The starting design was a 220-residue antibody Fv set against the tail assembly chaperone of Kitasatospora cheerisanensis KCTC 2395, whose sequence here may represent a single domain. All structures and changes in binding described below were computed, and none was measured.

Target: MTNTPVSLAGLMQEAEQTYTGLPIELRAGGTATLLNPVMLDDETREHAVELMAALDAADGTSIGDQVDAVRTALVSVADDQDAVHEEIRDWPVPALLLVLQHYMKAVQLGEASSSSS

Starting design: VH: DVQLQESGPSLVKPSQTLSLTCSVTGDSITSGRWSWIRKFPGNRLEYMGYVRFRGNIYYNPSLKSRISITRDTSKNQYYLDLNSVTTEDTATYYCANNNNRYWGQGTLVTVSA VL: DIVLTQSPATLSVTPGNSVSLSCRASQSVWFILHWYQQKSHESPRLLIKYGILRVSGIPSRFRGRGRGTRFRLSINSVETEDFGMYFCQQDLSDPLTFGGGTKLEIK

Backbone model:
Amino acid sequence: MTNTPVSLAGLMQEAEQTYTGLPIELRAGGTATLLNPVMLDDETREHAVELMAALDAADGTSIGDQVDAVRTALVSVADDQDAVHEEIRDWPVPALLLVLQHYMKAVQLGEASSSSS
Amino acid sequence: DVQLQESGPSLVKPSQTLSLTCSVTGDSITSGRWSWIRKFPGNRLEYMGYVRFRGNIYYNPSLKSRISITRDTSKNQYYLDLNSVTTEDTATYYCANNNNRYWGQGTLVTVSA
Amino acid sequence: DIVLTQSPATLSVTPGNSVSLSCRASQSVWFILHWYQQKSHESPRLLIKYGILRVSGIPSRFRGRGRGTRFRLSINSVETEDFGMYFCQQDLSDPLTFGGGTKLEIK
């Protein structure tokens, strides 16, 4: 028996299980996923990376601007941007900061997880 | 497929209440955001307000003392009441879903004596 | 309120040529901005959401770009079916607001 050939469809199914994101429960029912950046198309990924970098550079701005930037960054990585936008639109600040923290950890955007702290 | 349809009077007298119904099929109004938007003569659009998945309601402050948005989840309908109308409220009124992907056909409401 | 200023108010173009429509926000809306088309006697049609994402079924000749306060909608090789009104709308901050529109008309 020879090895089964790989297919794009099969590889993309494997990629979805390999490059996991952070699922979010929706109060309206169901879930949406804050995707791993590798699962985004190129233009959307570039946009999301710029937004995440802007969050780091925005220290010292008003709390309202920082919160809007966090919401925008989370929406940018969502598989269902409409659902996530509507879900988190009224989230309190602590929830937004914590979900961002959980997202960064889940997708391993820093190299610390690969180095073992 | 999601479908929205506005219904209500096409003519309302000044000082009366404009009442419209949006009937929704193909999706539940208990998920997402369900909006009322109007278009004035001269092509100006105004976002009047919306109801969200838990029943939270937002009203545009320019209308807050006059506007009421309600829903009946058992009928899958949501409603607009606009009190104390004037001729400046003459517009085409639309209902639209959360993404504004799906819009009703719109209903022209004329306010005149 | 976030004011969206669209320019030009009217844009005349010969079919086959390309155009770019502008929307400027009075304060940053990040990328939470949507574009609509409205033809005579029709409801608005969502074209682009979140600055860059074409809605399913929208032709690839429509392209959105921008973030922050400056946004553009490009239409490459305008077709006769593209004539009508175009509106931008910000969805970041209540009250949600629309631009004044750009009328795209045949030259």

Numbering runs sequentially along each chain rather than by an antibody scheme. Binder residues are marked VH or VL, and unmarked residues belong to the target.

The Fv sat on a largely helical surface rich in acidic residues. VL Trp30 and VL Phe31, in CDR-L1, covered a patch around Leu51 and Thr72. VL Lys49 formed a salt bridge with Asp82, while VL Asp91 and VL Asp94 paired with Arg89. VH Arg33 and VH Arg52 engaged Glu86, and VH Phe53 rested on the loop residues Arg27 and Ala28. Each subsequent design was built on, and compared with, the best so far, termed the incumbent.

## Design 1: CDR-L2

Grafting VL p.Tyr50Lys + p.Ile52Tyr + p.Leu53His onto the starting design improved its predicted grip on the target. VL Tyr50 had donated a hydrogen bond to Asp82. The lysine made a salt bridge there instead, hydrogen-bonded to His85 and lay along Val75 and Gln81. VL Tyr52 kept the isoleucine's contact with Glu43, reached His47 and hydrogen-bonded to Thr44. VL His53 turned the leucine's glancing contact with Gln81 into a hydrogen bond.

Elsewhere, VL Asp94 lost its salt bridge and VL Asp91 its backbone bond to His85. The new polar pairings plausibly outweighed these losses, although no single mutation could be credited. All three were carried forward.

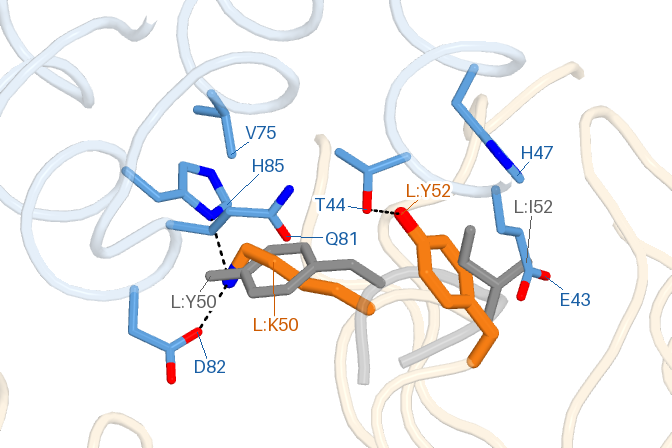
VL p.Tyr50Lys and p.Ile52Tyr near Glu43, Thr44, His47, Val75, Gln81, Asp82 and His85, with old side chains in gray, new ones in orange and target residues in blue. Throughout, dashed lines are the polar contacts of just the one model drawn; only those that persist from model to model count as bonds in the text.

## Design 2: VL position 30

The notable point about VL p.Trp30Gly was that it strengthened the predicted interaction. The tryptophan had covered Leu51, Ala54, Ala69 and Thr72, whereas the glycine only grazed Thr72. However, VL Phe31 now reached Gln81, and VL Asp91 regained its backbone bond to His85. Glycine permits backbone conformations that other residues disfavor, so it may have let the loop settle more comfortably. This design became the incumbent.

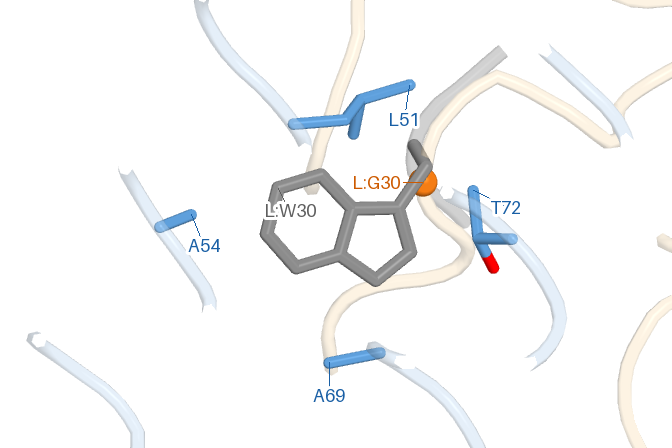
VL p.Trp30Gly beside Leu51, Ala54, Ala69 and Thr72.

## Design 3: CDR-H2, CDR-L2 and CDR-L3

Swapped into the incumbent, VH p.Asn56Asp + VL p.Tyr52Phe + VL p.Asp91Ile severely impaired modelled binding. The complex could not be placed reliably, so only the former contacts offered clues. VH Asn56 had hydrogen-bonded to Asp90, which an aspartate would tend to repel. Phenylalanine lacked the hydroxyl that VL Tyr52 could offer Thr44, and isoleucine could not replace the salt bridge from VL Asp91 to Arg89. Any of these could have contributed, and none was kept.

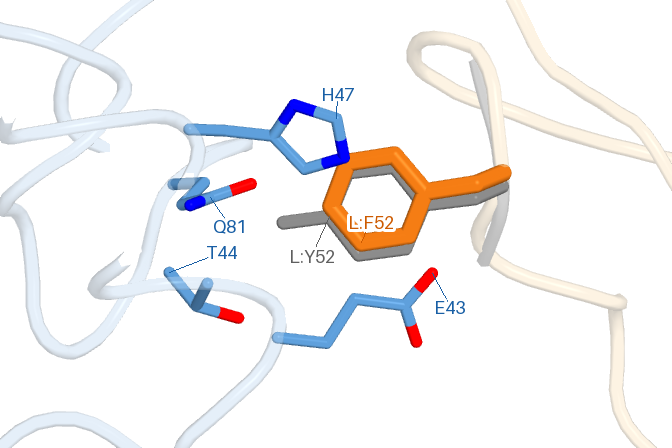
VL p.Tyr52Phe with Glu43, Thr44, His47 and Gln81.

## Design 4: VL position 50

With VL p.Lys50His in place, predicted binding fell sharply. No dependable arrangement of the complex emerged. Histidine is shorter than lysine and mostly uncharged at neutral pH, so it probably could not sustain the salt bridge to Asp82 and the hydrogen bond to His85. The lysine stayed.

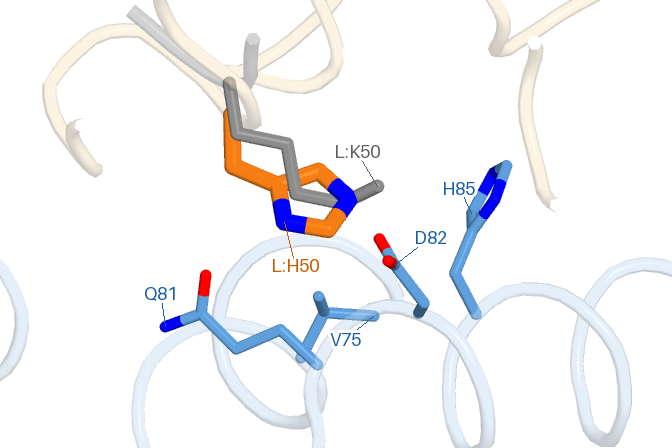
VL p.Lys50His among Val75, Gln81, Asp82 and His85.

## Design 5: VH position 50

For VH p.Tyr50Ala, the computed outcome was essentially no change from the incumbent. This CDR-H2 tyrosine had hydrogen-bonded to Arg89 in the starting design but by now only brushed it, and the alanine made no consistent contact. The ring apparently contributed little in this setting. The mutation was not adopted.

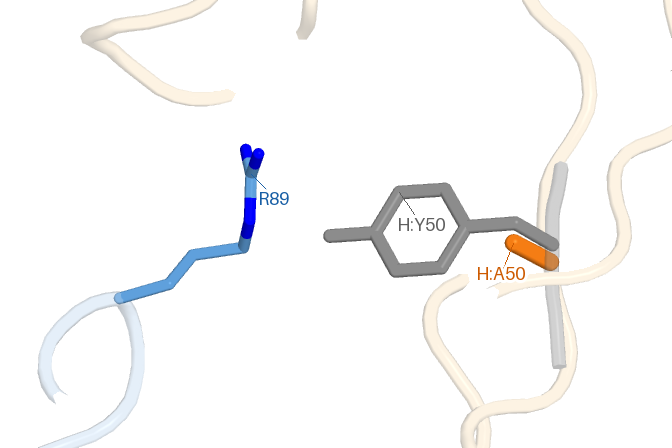
VH p.Tyr50Ala next to Arg89.

## Design 6: CDR-H2, CDR-L1 and CDR-L2

The model estimated that VH p.Arg52Leu + VL p.Ile32Arg + VL p.Tyr52Gly greatly diminished binding. It gave no trustworthy structure. VH Arg52 had formed salt bridges with Glu86 and Asp90 and a hydrogen bond to the Glu86 backbone, all beyond a leucine side chain. The new VL Arg32 put a long, charged group where isoleucine had nestled against Val75 and His85, while VL Gly52 removed the ring that met Glu43 and His47. These effects could not be separated, and the incumbent stood.

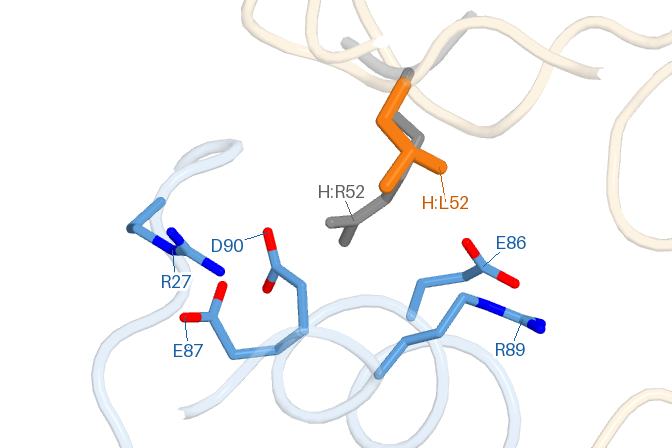
VH p.Arg52Leu, laid onto the earlier design's pose, with Arg27, Glu86, Glu87, Arg89 and Asp90.

## Design 7: VL position 92

Grafting VL p.Leu92Ile onto the incumbent left its predicted grip about the same. Both isomers leaned on Asp68 from CDR-L3, suggesting that this contact was indifferent to where the side chain branched. The neighboring VL Asp91 lost its backbone bond to Arg89 without evident cost. The leucine was retained.

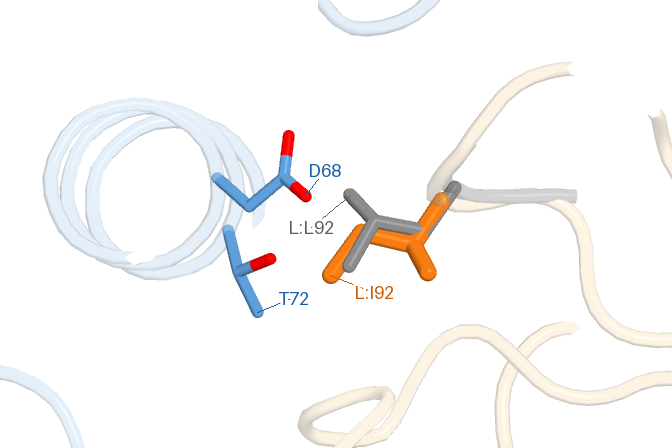
VL p.Leu92Ile near Asp68 and Thr72.

## Design 8: VL position 31

What mattered about VL p.Phe31Ile was that it strengthened the modelled interaction. The phenylalanine had spread across Leu51, Thr72, Val75, Ser76 and Gln81. The isoleucine sat against His47, Leu51 and Ser76, and its backbone formed a hydrogen bond with Thr72. A more compact hydrophobic side chain may have allowed the main chain to approach this helix.

Other contacts shifted too. VL Tyr52 settled against Thr44, the framework residue VL Arg67 traded its salt bridge with Glu50 for a hydrogen bond to His47, and VH Asn56 let go of Asp90. This design became the incumbent.

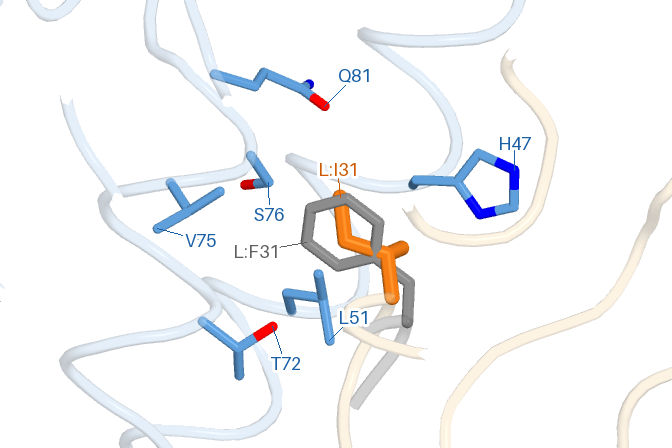
VL p.Phe31Ile with His47, Leu51, Thr72, Val75, Ser76 and Gln81.

## Design 9: CDR-H2, CDR-H3 and CDR-L2

Introduced together, VH p.Arg52Lys + VH p.Asn99Lys + VL p.Lys50Asn badly impaired predicted binding. The position of the Fv became uncertain. VH Lys52 preserved the charge but lacked arginine's broad, hydrogen-bonding guanidinium group, and VL Asn50 could not form a salt bridge with Asp82. VH Asn99 had only skimmed Asp82 and Glu86, and a lysine there evidently did not rescue the combination. Individual effects remained unresolved, and all three mutations were dropped.

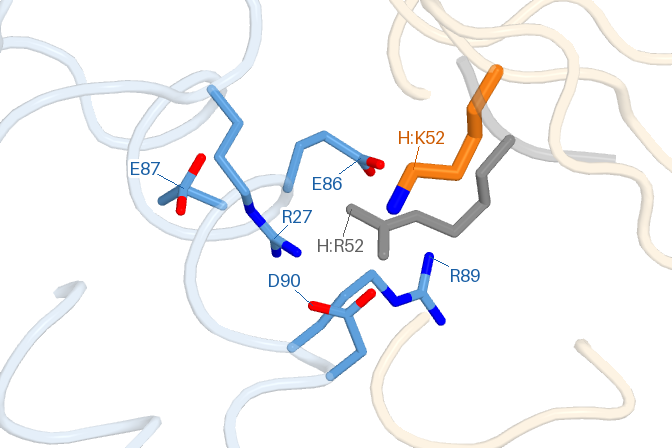
VH p.Arg52Lys near Arg27, Glu86, Glu87, Arg89 and Asp90.

## Design 10: VL position 91

With VL p.Asp91His in place, computed binding dropped steeply. No credible complex was obtained. The aspartate had formed a salt bridge with Arg89 and backbone hydrogen bonds to His85 and Arg89. Although it lay near the like-charged Glu86, replacing it probably forfeited more than it relieved, and a bulkier ring may have disturbed the backbone bonds. The aspartate was kept.

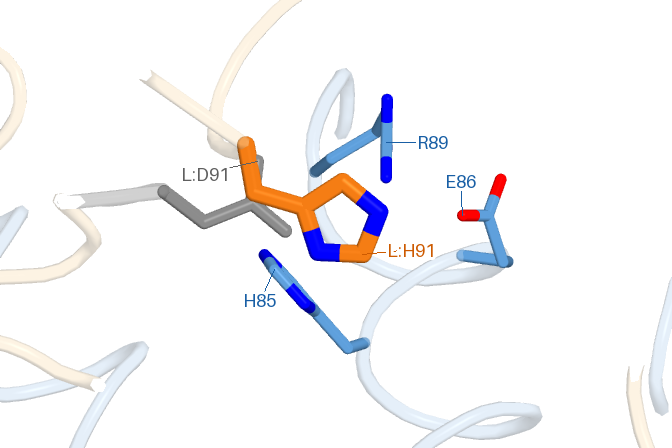
VL p.Asp91His beside His85, Glu86 and Arg89.

## Design 11: CDR-H2 and CDR-L3

For VH p.Arg52Asn + VL p.Leu92Lys + VL p.Ser93His, the prediction was a large regression from the incumbent. The model could not settle on a binding mode. Asparagine lacked the length and charge with which VH Arg52 had reached Asp90. VL Leu92 had touched Asp68 and Arg71, so a lysine would face both an opposite and a like charge, while VL Ser93 had been marginal to the interface. The cause could not be assigned, and the design was discarded.

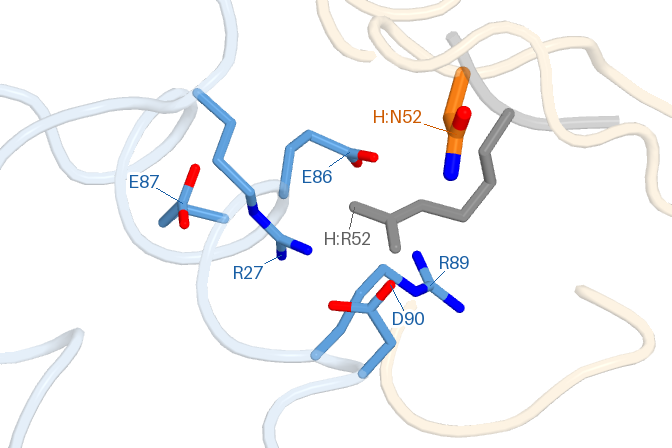
VH p.Arg52Asn with Arg27, Glu86, Glu87, Arg89 and Asp90.

## Design 12: VL position 49

The model estimated that VL p.Lys49Glu diminished binding. This framework lysine had formed a salt bridge with Asp82, and the glutamate placed a negative charge beside that same carboxylate. VL Ile31 also lost its contact with Leu51 and its backbone bond to Thr72, suggesting that the repulsion was felt across the interface. The incumbent was unchanged.

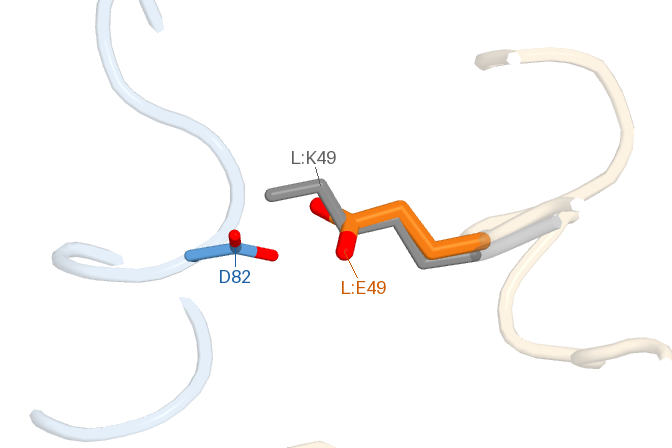
VL p.Lys49Glu facing Asp82.

## Design 13: VL position 30

Grafting VL p.Gly30Ala onto the incumbent greatly loosened its predicted grip. No reliable structure resulted. The glycine had made only faint contact with Leu51 and Thr72, so the contacts did not explain the loss. Nor did size alone, since tryptophan had been accommodated in earlier designs. The loop may have needed glycine's backbone freedom once VL Ile31 was present, and glycine was retained.

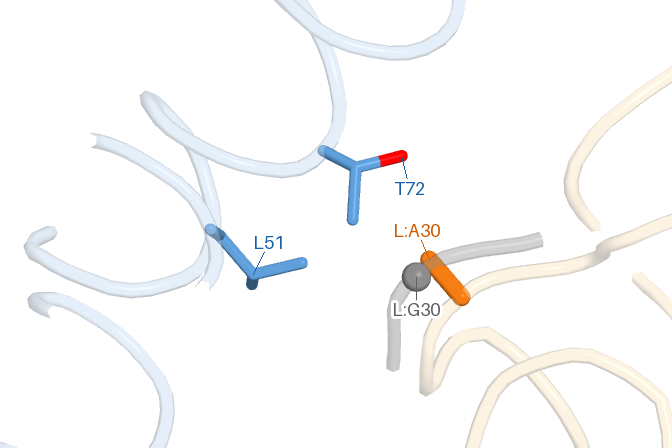
VL p.Gly30Ala near Leu51 and Thr72.

## Design 14: VL position 50

The finding for VL p.Lys50His, now alongside VL Ile31, was that it greatly weakened the predicted interaction. This time a structure was available. The histidine touched Gln81 and Asp82 but made neither the lysine's salt bridge nor its hydrogen bond to His85, supporting the inference drawn from design 4. VL Ile31 also lost its bond to Thr72. Renewed bonds from VH Tyr50 and VL Asp94 to Arg89 did not compensate, and the mutation was rejected.

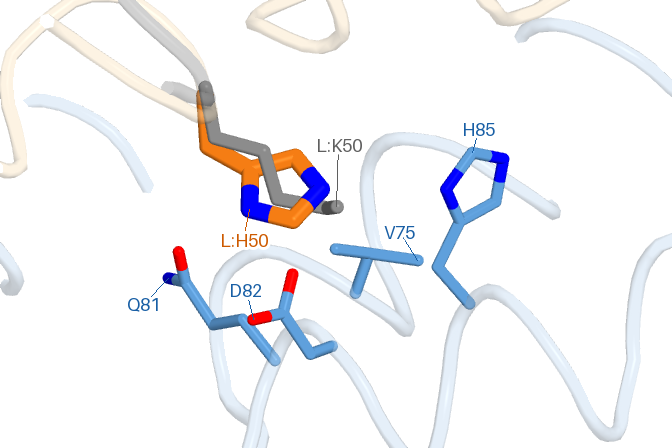
VL p.Lys50His with Val75, Gln81, Asp82 and His85.

## Design 15: CDR-L1 and CDR-L2

Swapped into the incumbent, VL p.Val29Ile + p.Lys50Tyr + p.Tyr52Ile impaired predicted binding. VL Ile29, like the valine, merely grazed Thr72. The other mutations restored starting residues: VL Tyr50 offered Asp82 a hydrogen bond in place of a salt bridge, and VL Ile52 lost the bond to Thr44. The VL Ile31 bond to Thr72 also disappeared, although salt bridges to Glu50 and Arg89 returned. The result was consistent with design 1 without isolating either position, and the incumbent remained.

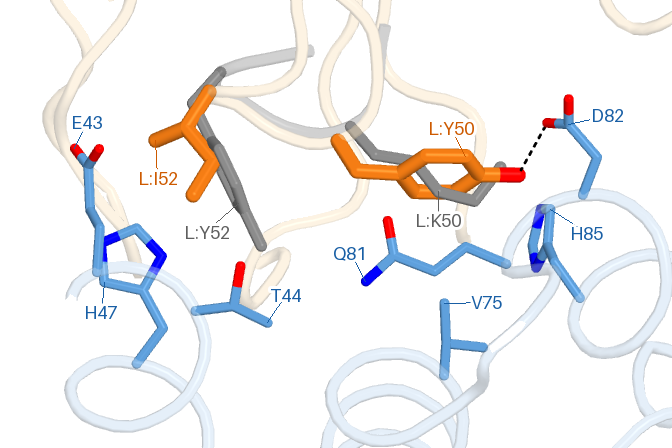
VL p.Lys50Tyr and p.Tyr52Ile near Glu43, Thr44, His47, Val75, Gln81, Asp82 and His85.

## The final design and the target's preferences

The best design overall was design 8, carrying VL p.Trp30Gly + p.Phe31Ile + p.Tyr50Lys + p.Ile52Tyr + p.Leu53His with VH unaltered. Its interface was modelled with confidence, and it was predicted to bind far better than the starting design.

Final design: VH: DVQLQESGPSLVKPSQTLSLTCSVTGDSITSGRWSWIRKFPGNRLEYMGYVRFRGNIYYNPSLKSRISITRDTSKNQYYLDLNSVTTEDTATYYCANNNNRYWGQGTLVTVSA VL: DIVLTQSPATLSVTPGNSVSLSCRASQSVGIILHWYQQKSHESPRLLIKKGYHRVSGIPSRFRGRGRGTRFRLSINSVETEDFGMYFCQQDLSDPLTFGGGTKLEIK

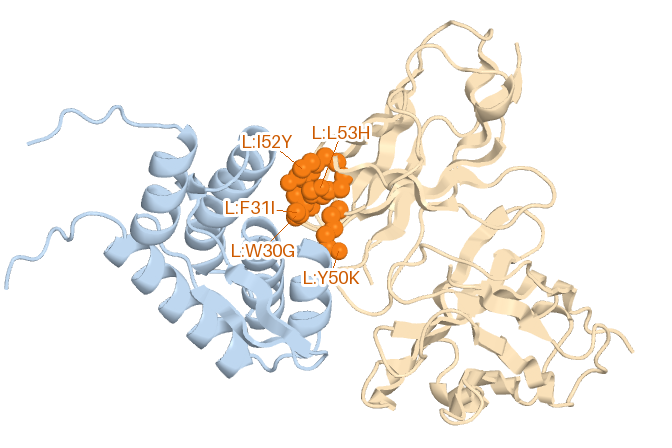
The whole final complex, with the target in pale blue, the binder in pale orange and side chains that differ from the start as orange spheres.

The predictions favored positive charge at Asp82, supplied by VL Lys49 and VL Lys50, and an acidic partner for Arg89 at VL position 91. Around Leu51 and Thr72, they favored glycine at VL position 30 followed by a compact hydrophobic isoleucine, rather than large aromatic rings. With less certainty, because these residues changed only in combinations, they favored VL Tyr52 and VL His53 as hydrogen-bonding partners for Thr44 and Gln81, VL Ile32 against Val75, and VH Arg52 at Glu86 and Asp90.

VH position 50 tolerated alanine, and VL position 92 tolerated isoleucine. The changes to avoid, by these predictions, were an acid at VL position 49, histidine at VL position 50 or 91, and even alanine in place of VL Gly30.